The target is an LPXTG surface protein from Staphylococcus aureus: MQKLKRAKNAEIAKIEAIQPATTTKDDAKQAITTKANERKAAIAQTQDITAEEIAAANADVDNAVTQANSNIEAANSQNDVDQAKTTGETSIDQVTQQLIKKQLHVMKSQQF

The starting antibody Fv, numbered sequentially along each chain: VH: EVQLVESGGGLVQPGGSLRLSCAASGFTFSKFYMSWVRQAPGKGLEWVSLISSKGSRIYYADSVKGRFTISRDNSKNTLYLQMNSLRAEDTAVYYCARVRKLILYYIIDVWGQGTLVTVSS VL: DIQMTQSPSSLSASVGDRVTITCQASQDIYSGLNWYQQKPGKAPKLLIYDADTLWTGVPSRFSGSGSGTDFTFTISSLQPEDIATYYCQQGYSIPLTFGQGTKVEIK

All structures and binding changes here are a computational model's predictions, not measurements.

## Step 1: VH 102, VL 53

VH L102→M with VL T53→E is less likely to bind, by the model. VH L102, in CDR-H3, rests against target Q103 and L104, while VL T53 grazes target K108. Flexible methionine may fit less snugly than branched leucine, but the variant has no reliable pose to check. Both mutations are dropped.

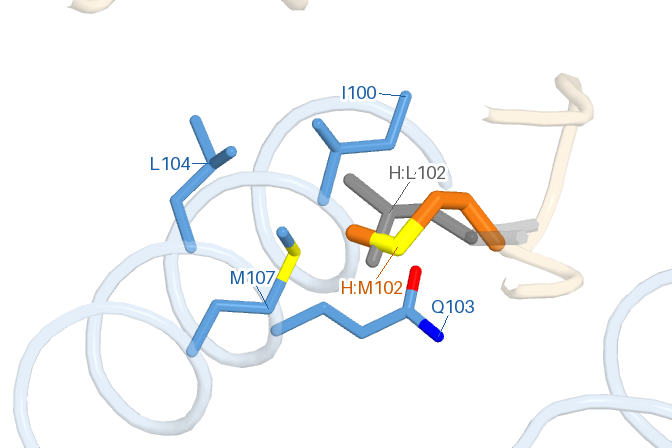
VH L102→M near target Q103 and L104, with the old side chain gray, the new orange and target residues blue. Dashes in these pictures mark polar contacts in a single prediction; the text follows the consensus of the predictions, so the two can differ.

## Step 2: VL 49, 50, 56

VL Y49→F, D50→N and T56→R leave predicted binding about the same. VL F49 still covers target L104 and M107, suggesting the hydroxyl is dispensable here. VL N50 keeps its contact with target L104, and VL R56 still hydrogen-bonds to target Q111. The starting design stays.

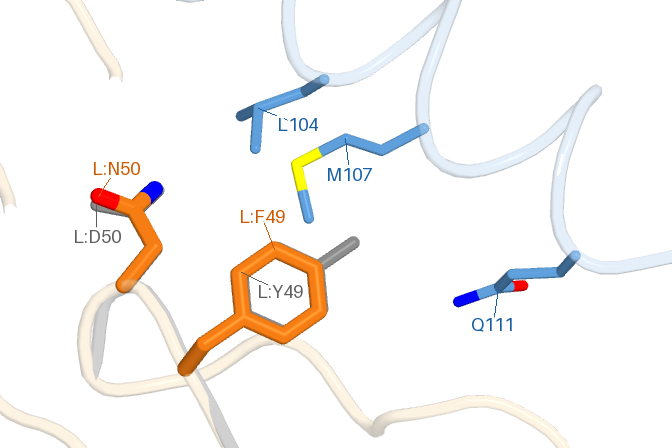
VL Y49→F and D50→N near target L104 and M107, with the old binder laid onto the new pose.

## Step 3: VH 103, VL 31

With VH I103→V and VL S31→D, the model finds binding more likely. The shorter valine, in CDR-H3, keeps target T96 and L99 and trades T46 for A42 and I43, perhaps settling better between these helices. VL D31 makes no steady contact, though its effect cannot be separated. Both are kept.

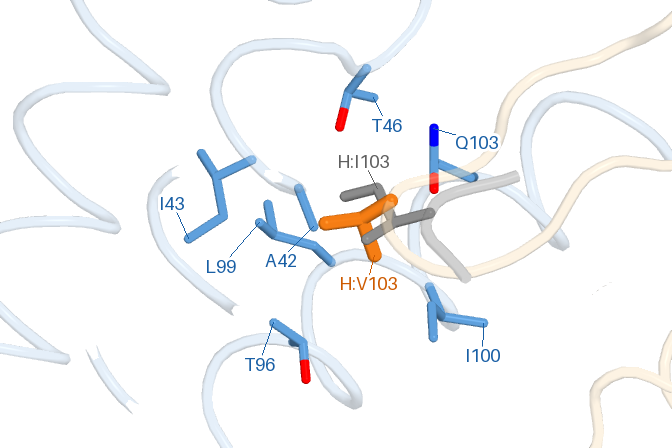
VH I103→V among target A42, I43, T96 and L99.

## Step 4: VL 30, 49

VL Y30→S and Y49→W make binding far less likely than for the best design so far, by the model. No dependable pose emerges. Serine may be too short for VL Y30's hydrogen bonds to target K35 and R39, and tryptophan may crowd target L104 and M107. Neither is retained.

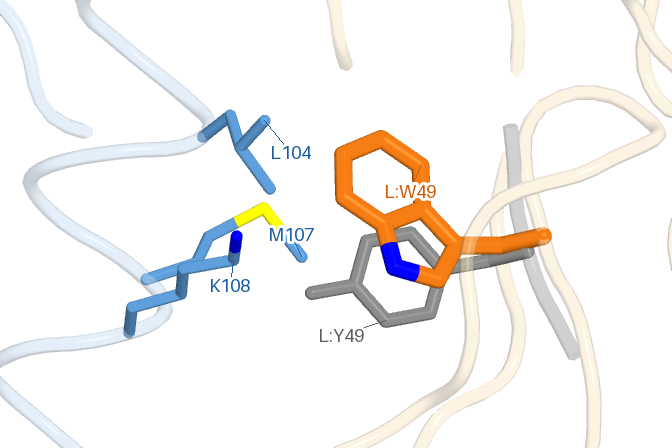
VL Y49→W beside target L104, M107 and K108.

## Step 5: VH 31, 101, 104

VH K31→H, K101→Q and L104→W give a design predicted to be much less likely to bind. The lysines only brush the target around Q47, whereas VH L104 lies against target R39, T96 and I100. Tryptophan could be too bulky there, but with the pose uncertain, the lost charges remain suspects too. All are discarded.

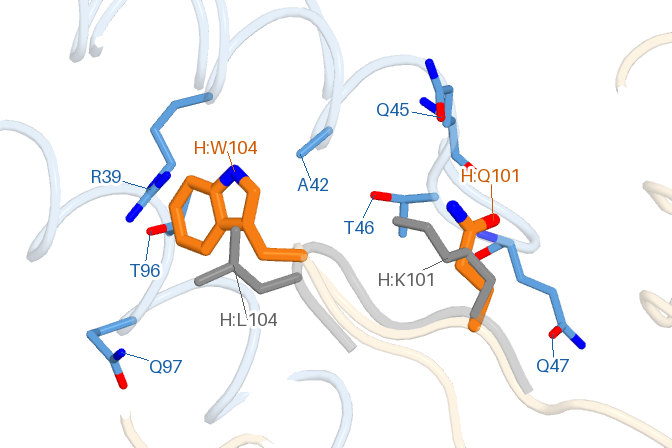
VH L104→W and K101→Q near target R39, Q47 and T96, with the variant laid onto the earlier pose.

## Step 6: VH 100, VL 55

After VH R100→I and VL W55→K, the design is more likely to bind, by the model. Isoleucine keeps target M107 and adds F112, both suited to a nonpolar partner. VL K55 only skims that phenylalanine, but VH D109, VL Y49 and VL T56 now engage it too, plausibly explaining the gain. Both mutations carry forward.

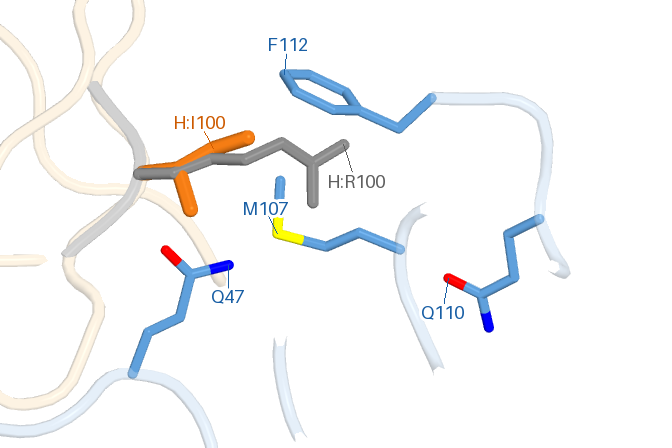
VH R100→I near target M107 and F112.

## Step 7: VL 49, 50

VL Y49→P plus D50→Q lowers the modelled likelihood of binding. Proline gives up the framework tyrosine's contacts with target L104, M107 and F112, and may strain the backbone. VL Q50 leans on target L104, apparently without compensating. The pair is set aside.

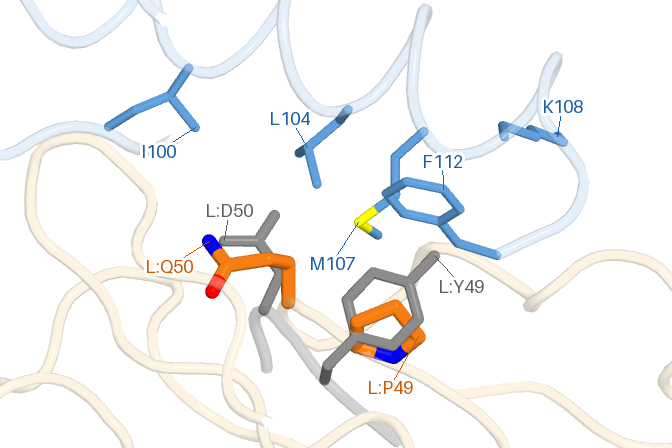
VL Y49→P and D50→Q near target L104, M107 and F112.

## Step 8: VH 32, 57

VH F32→Y and R57→T produce little change in predicted binding. The tyrosine loosens contact with target Q47, and the shorter threonine loses Q45, so these contacts seem to count for little here. The best design so far stands.

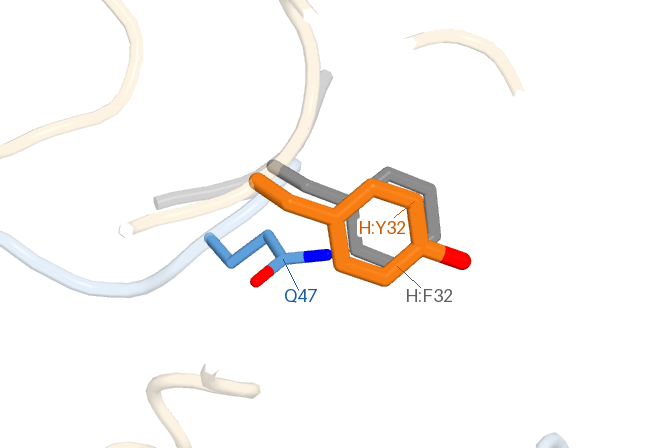
VH F32→Y beside target Q47.

## Step 9: VH 100, 101, VL 30

The model rates VH I100→P, VH K101→R and VL Y30→M far less likely to bind. It finds no trustworthy pose. Proline may distort CDR-H3 just where the VH K101 backbone hydrogen-bonds to target Q47, and methionine cannot replace VL Y30's hydrogen bond to target R39. None is kept.

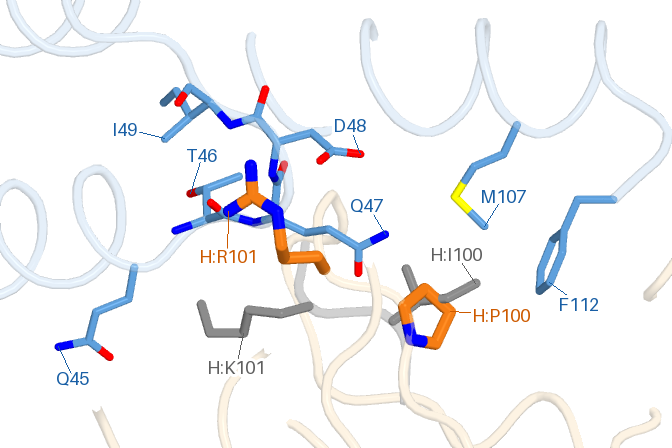
VH K101→R and I100→P near target Q45, Q47 and F112, with the variant laid onto the earlier pose.

## Step 10: VH 33, 57, VL 32

Combining VH Y33→W, VH R57→T and VL G32→L makes binding more likely, by the model. VH W33 exchanges a hydrogen bond to target Q45's backbone for packing against that residue, and VH T57 now hydrogen-bonds to it. In CDR-L1, leucine reaches target I100, which glycine could not. Added packing may outweigh VL Y30's lost bond to target R39. All three are adopted.

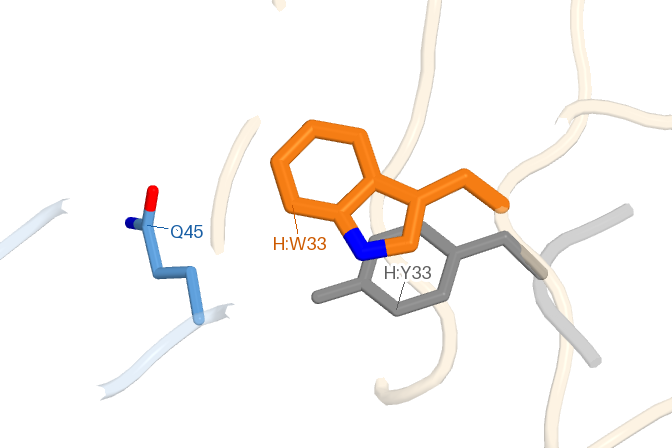
VH Y33→W beside target Q45.

## Step 11: VL 49, 92

VL Y49→K with Y92→N raises the predicted likelihood of binding. Lysine keeps target L104 but loses K108 and F112, and asparagine makes no lasting contact, so the local contacts do not explain the gain. Elsewhere, CDR-H3 adds contacts with target Q45 to Q47 while losing others. Both mutations stay.

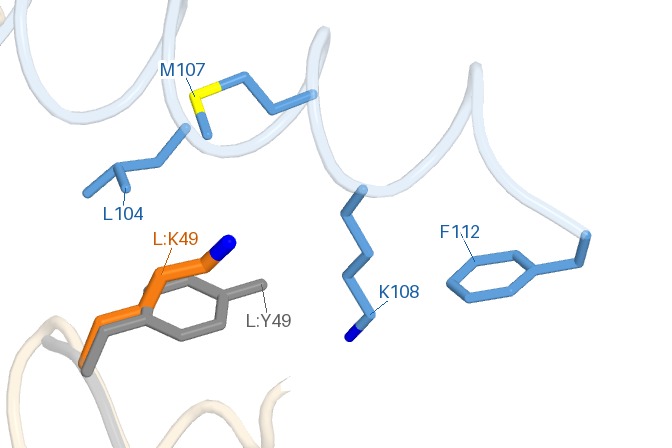
VL Y49→K near target L104, K108 and F112.

## Step 12: VH 57, 105

With VH T57→S and Y105→A, modelled binding becomes far less likely. The pose is unresolved. Serine retains a hydroxyl that could bond to target Q45, but alanine removes the ring covering target I100 and L104, making it the likelier cause. Both are rejected.

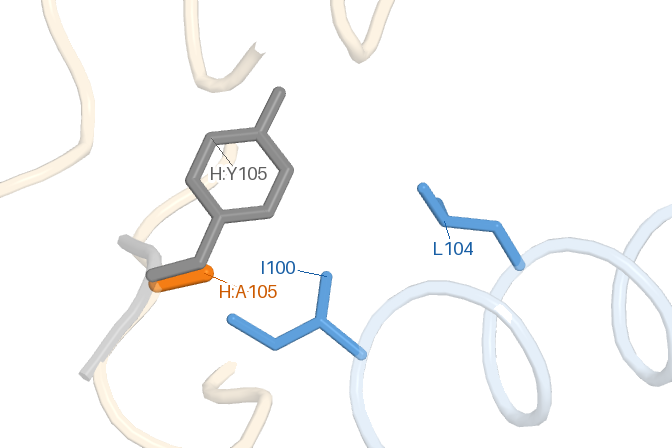
VH Y105→A near target I100 and L104.

## Step 13: VH 100, VL 32

VH I100→R and VL L32→Q leave the design about as likely to bind, by the model. Arginine keeps target M107 and forms a salt bridge with D48. Glutamine swaps packing on target I100 for a hydrogen bond to Q97. Polar gains may offset lost packing, and neither mutation carries forward.

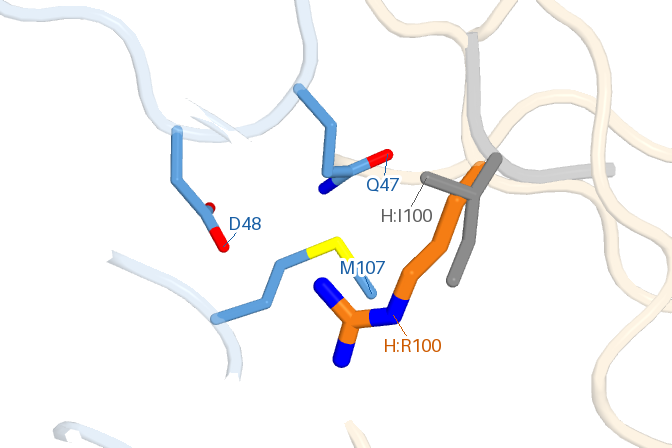
VH I100→R near target Q47, D48 and M107.

## Step 14: VH 102, VL 49

VH L102→I and the reversion VL K49→Y yield a design the model considers more likely to bind. Isoleucine, branching closer to the backbone, keeps target Q103, L104 and M107 and adds T46 and I100. The tyrosine regains target F112, as do VH I100 and D109. Either mutation could account for the gain, and both are kept.

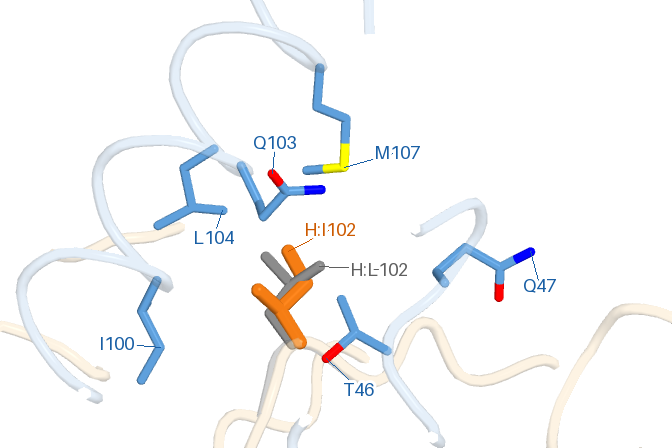
VH L102→I among target T46, I100, Q103, L104 and M107.

## Step 15: VH 100, 103

Binding is predicted to be less likely with VH I100→T and V103→T. VH T100 loses target F112. VH T103 resembles valine in shape but loses target T96 and brings a hydroxyl among target I43, L99 and I100, probably a poor match for these nonpolar neighbors. Neither is adopted.

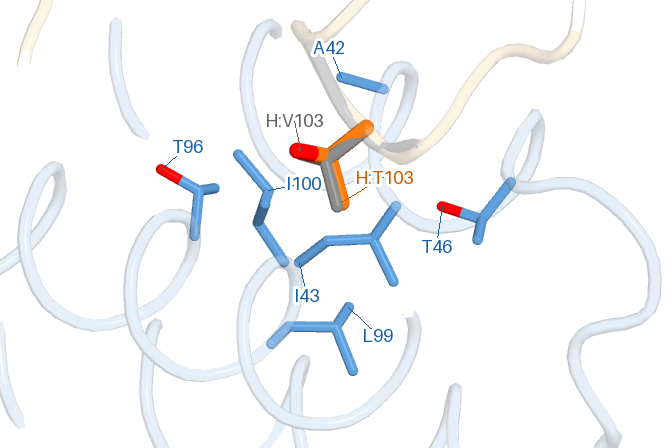
VH V103→T among target I43, T96, L99 and I100.

## Step 16: VL 30, 56

VL Y30→K and T56→S make no appreciable difference, by the model. Lysine lies against target Q97 as tyrosine does, and serine preserves hydrogen bonds to the backbone of target Q111 and F112. With similar contacts, the best design so far stays.

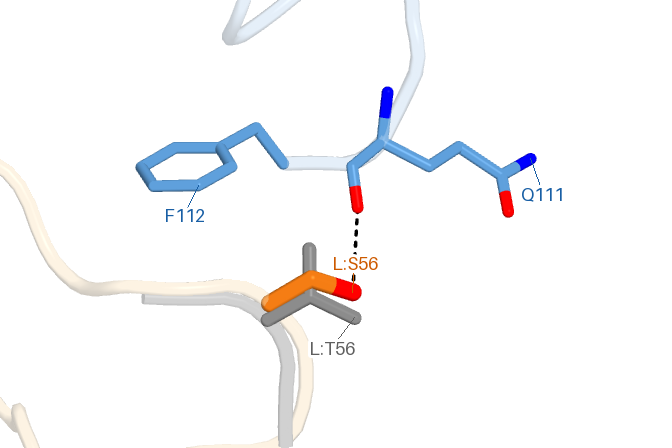
VL T56→S beside target Q111 and F112.

## What the predictions favor

The best design overall comes from step 14 and is far more likely to bind than the start, by the model: VH: EVQLVESGGGLVQPGGSLRLSCAASGFTFSKFWMSWVRQAPGKGLEWVSLISSKGSTIYYADSVKGRFTISRDNSKNTLYLQMNSLRAEDTAVYYCARVIKIVLYYIIDVWGQGTLVTVSS VL: DIQMTQSPSSLSASVGDRVTITCQASQDIYDLLNWYQQKPGKAPKLLIYDADTLKTGVPSRFSGSGSGTDFTFTISSLQPEDIATYYCQQGNSIPLTFGQGTKVEIK

It carries VH Y33→W, R57→T, R100→I, L102→I and I103→V, with VL S31→D, G32→L, W55→K and Y92→N.

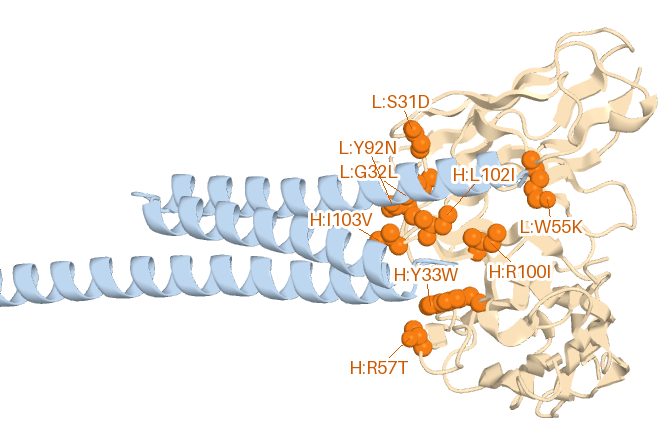
The final complex, with the target pale blue, the binder pale orange and side chains that differ from the start as orange spheres.

The predictions favor a largely nonpolar CDR-H3 across the target's helices. Valine at VH 103 fits among target A42, I43 and L99, while isoleucine at VH 102 and tyrosine at VH 105 cover target I100 and L104. Leucine at VH 104 meets target R39 and A42, and isoleucine at VH 100 reaches target M107 and F112, though arginine is tolerated there.

Around this core, VH W33, T57 and K101 hold target Q45, VL D31 and D50 form salt bridges with target K101, and VL T56 bonds to the backbone of target Q111 and F112. Tyrosine at VL 49 covers target L104 and F112, although that position also accepts phenylalanine or lysine.

Since mutations always come in groups, individual cautions are inferences. The predictions argue against proline at VH 100 or VL 49, tryptophan at VH 104 or VL 49, a hydroxyl at VH 103, and removing the ring at VH 105.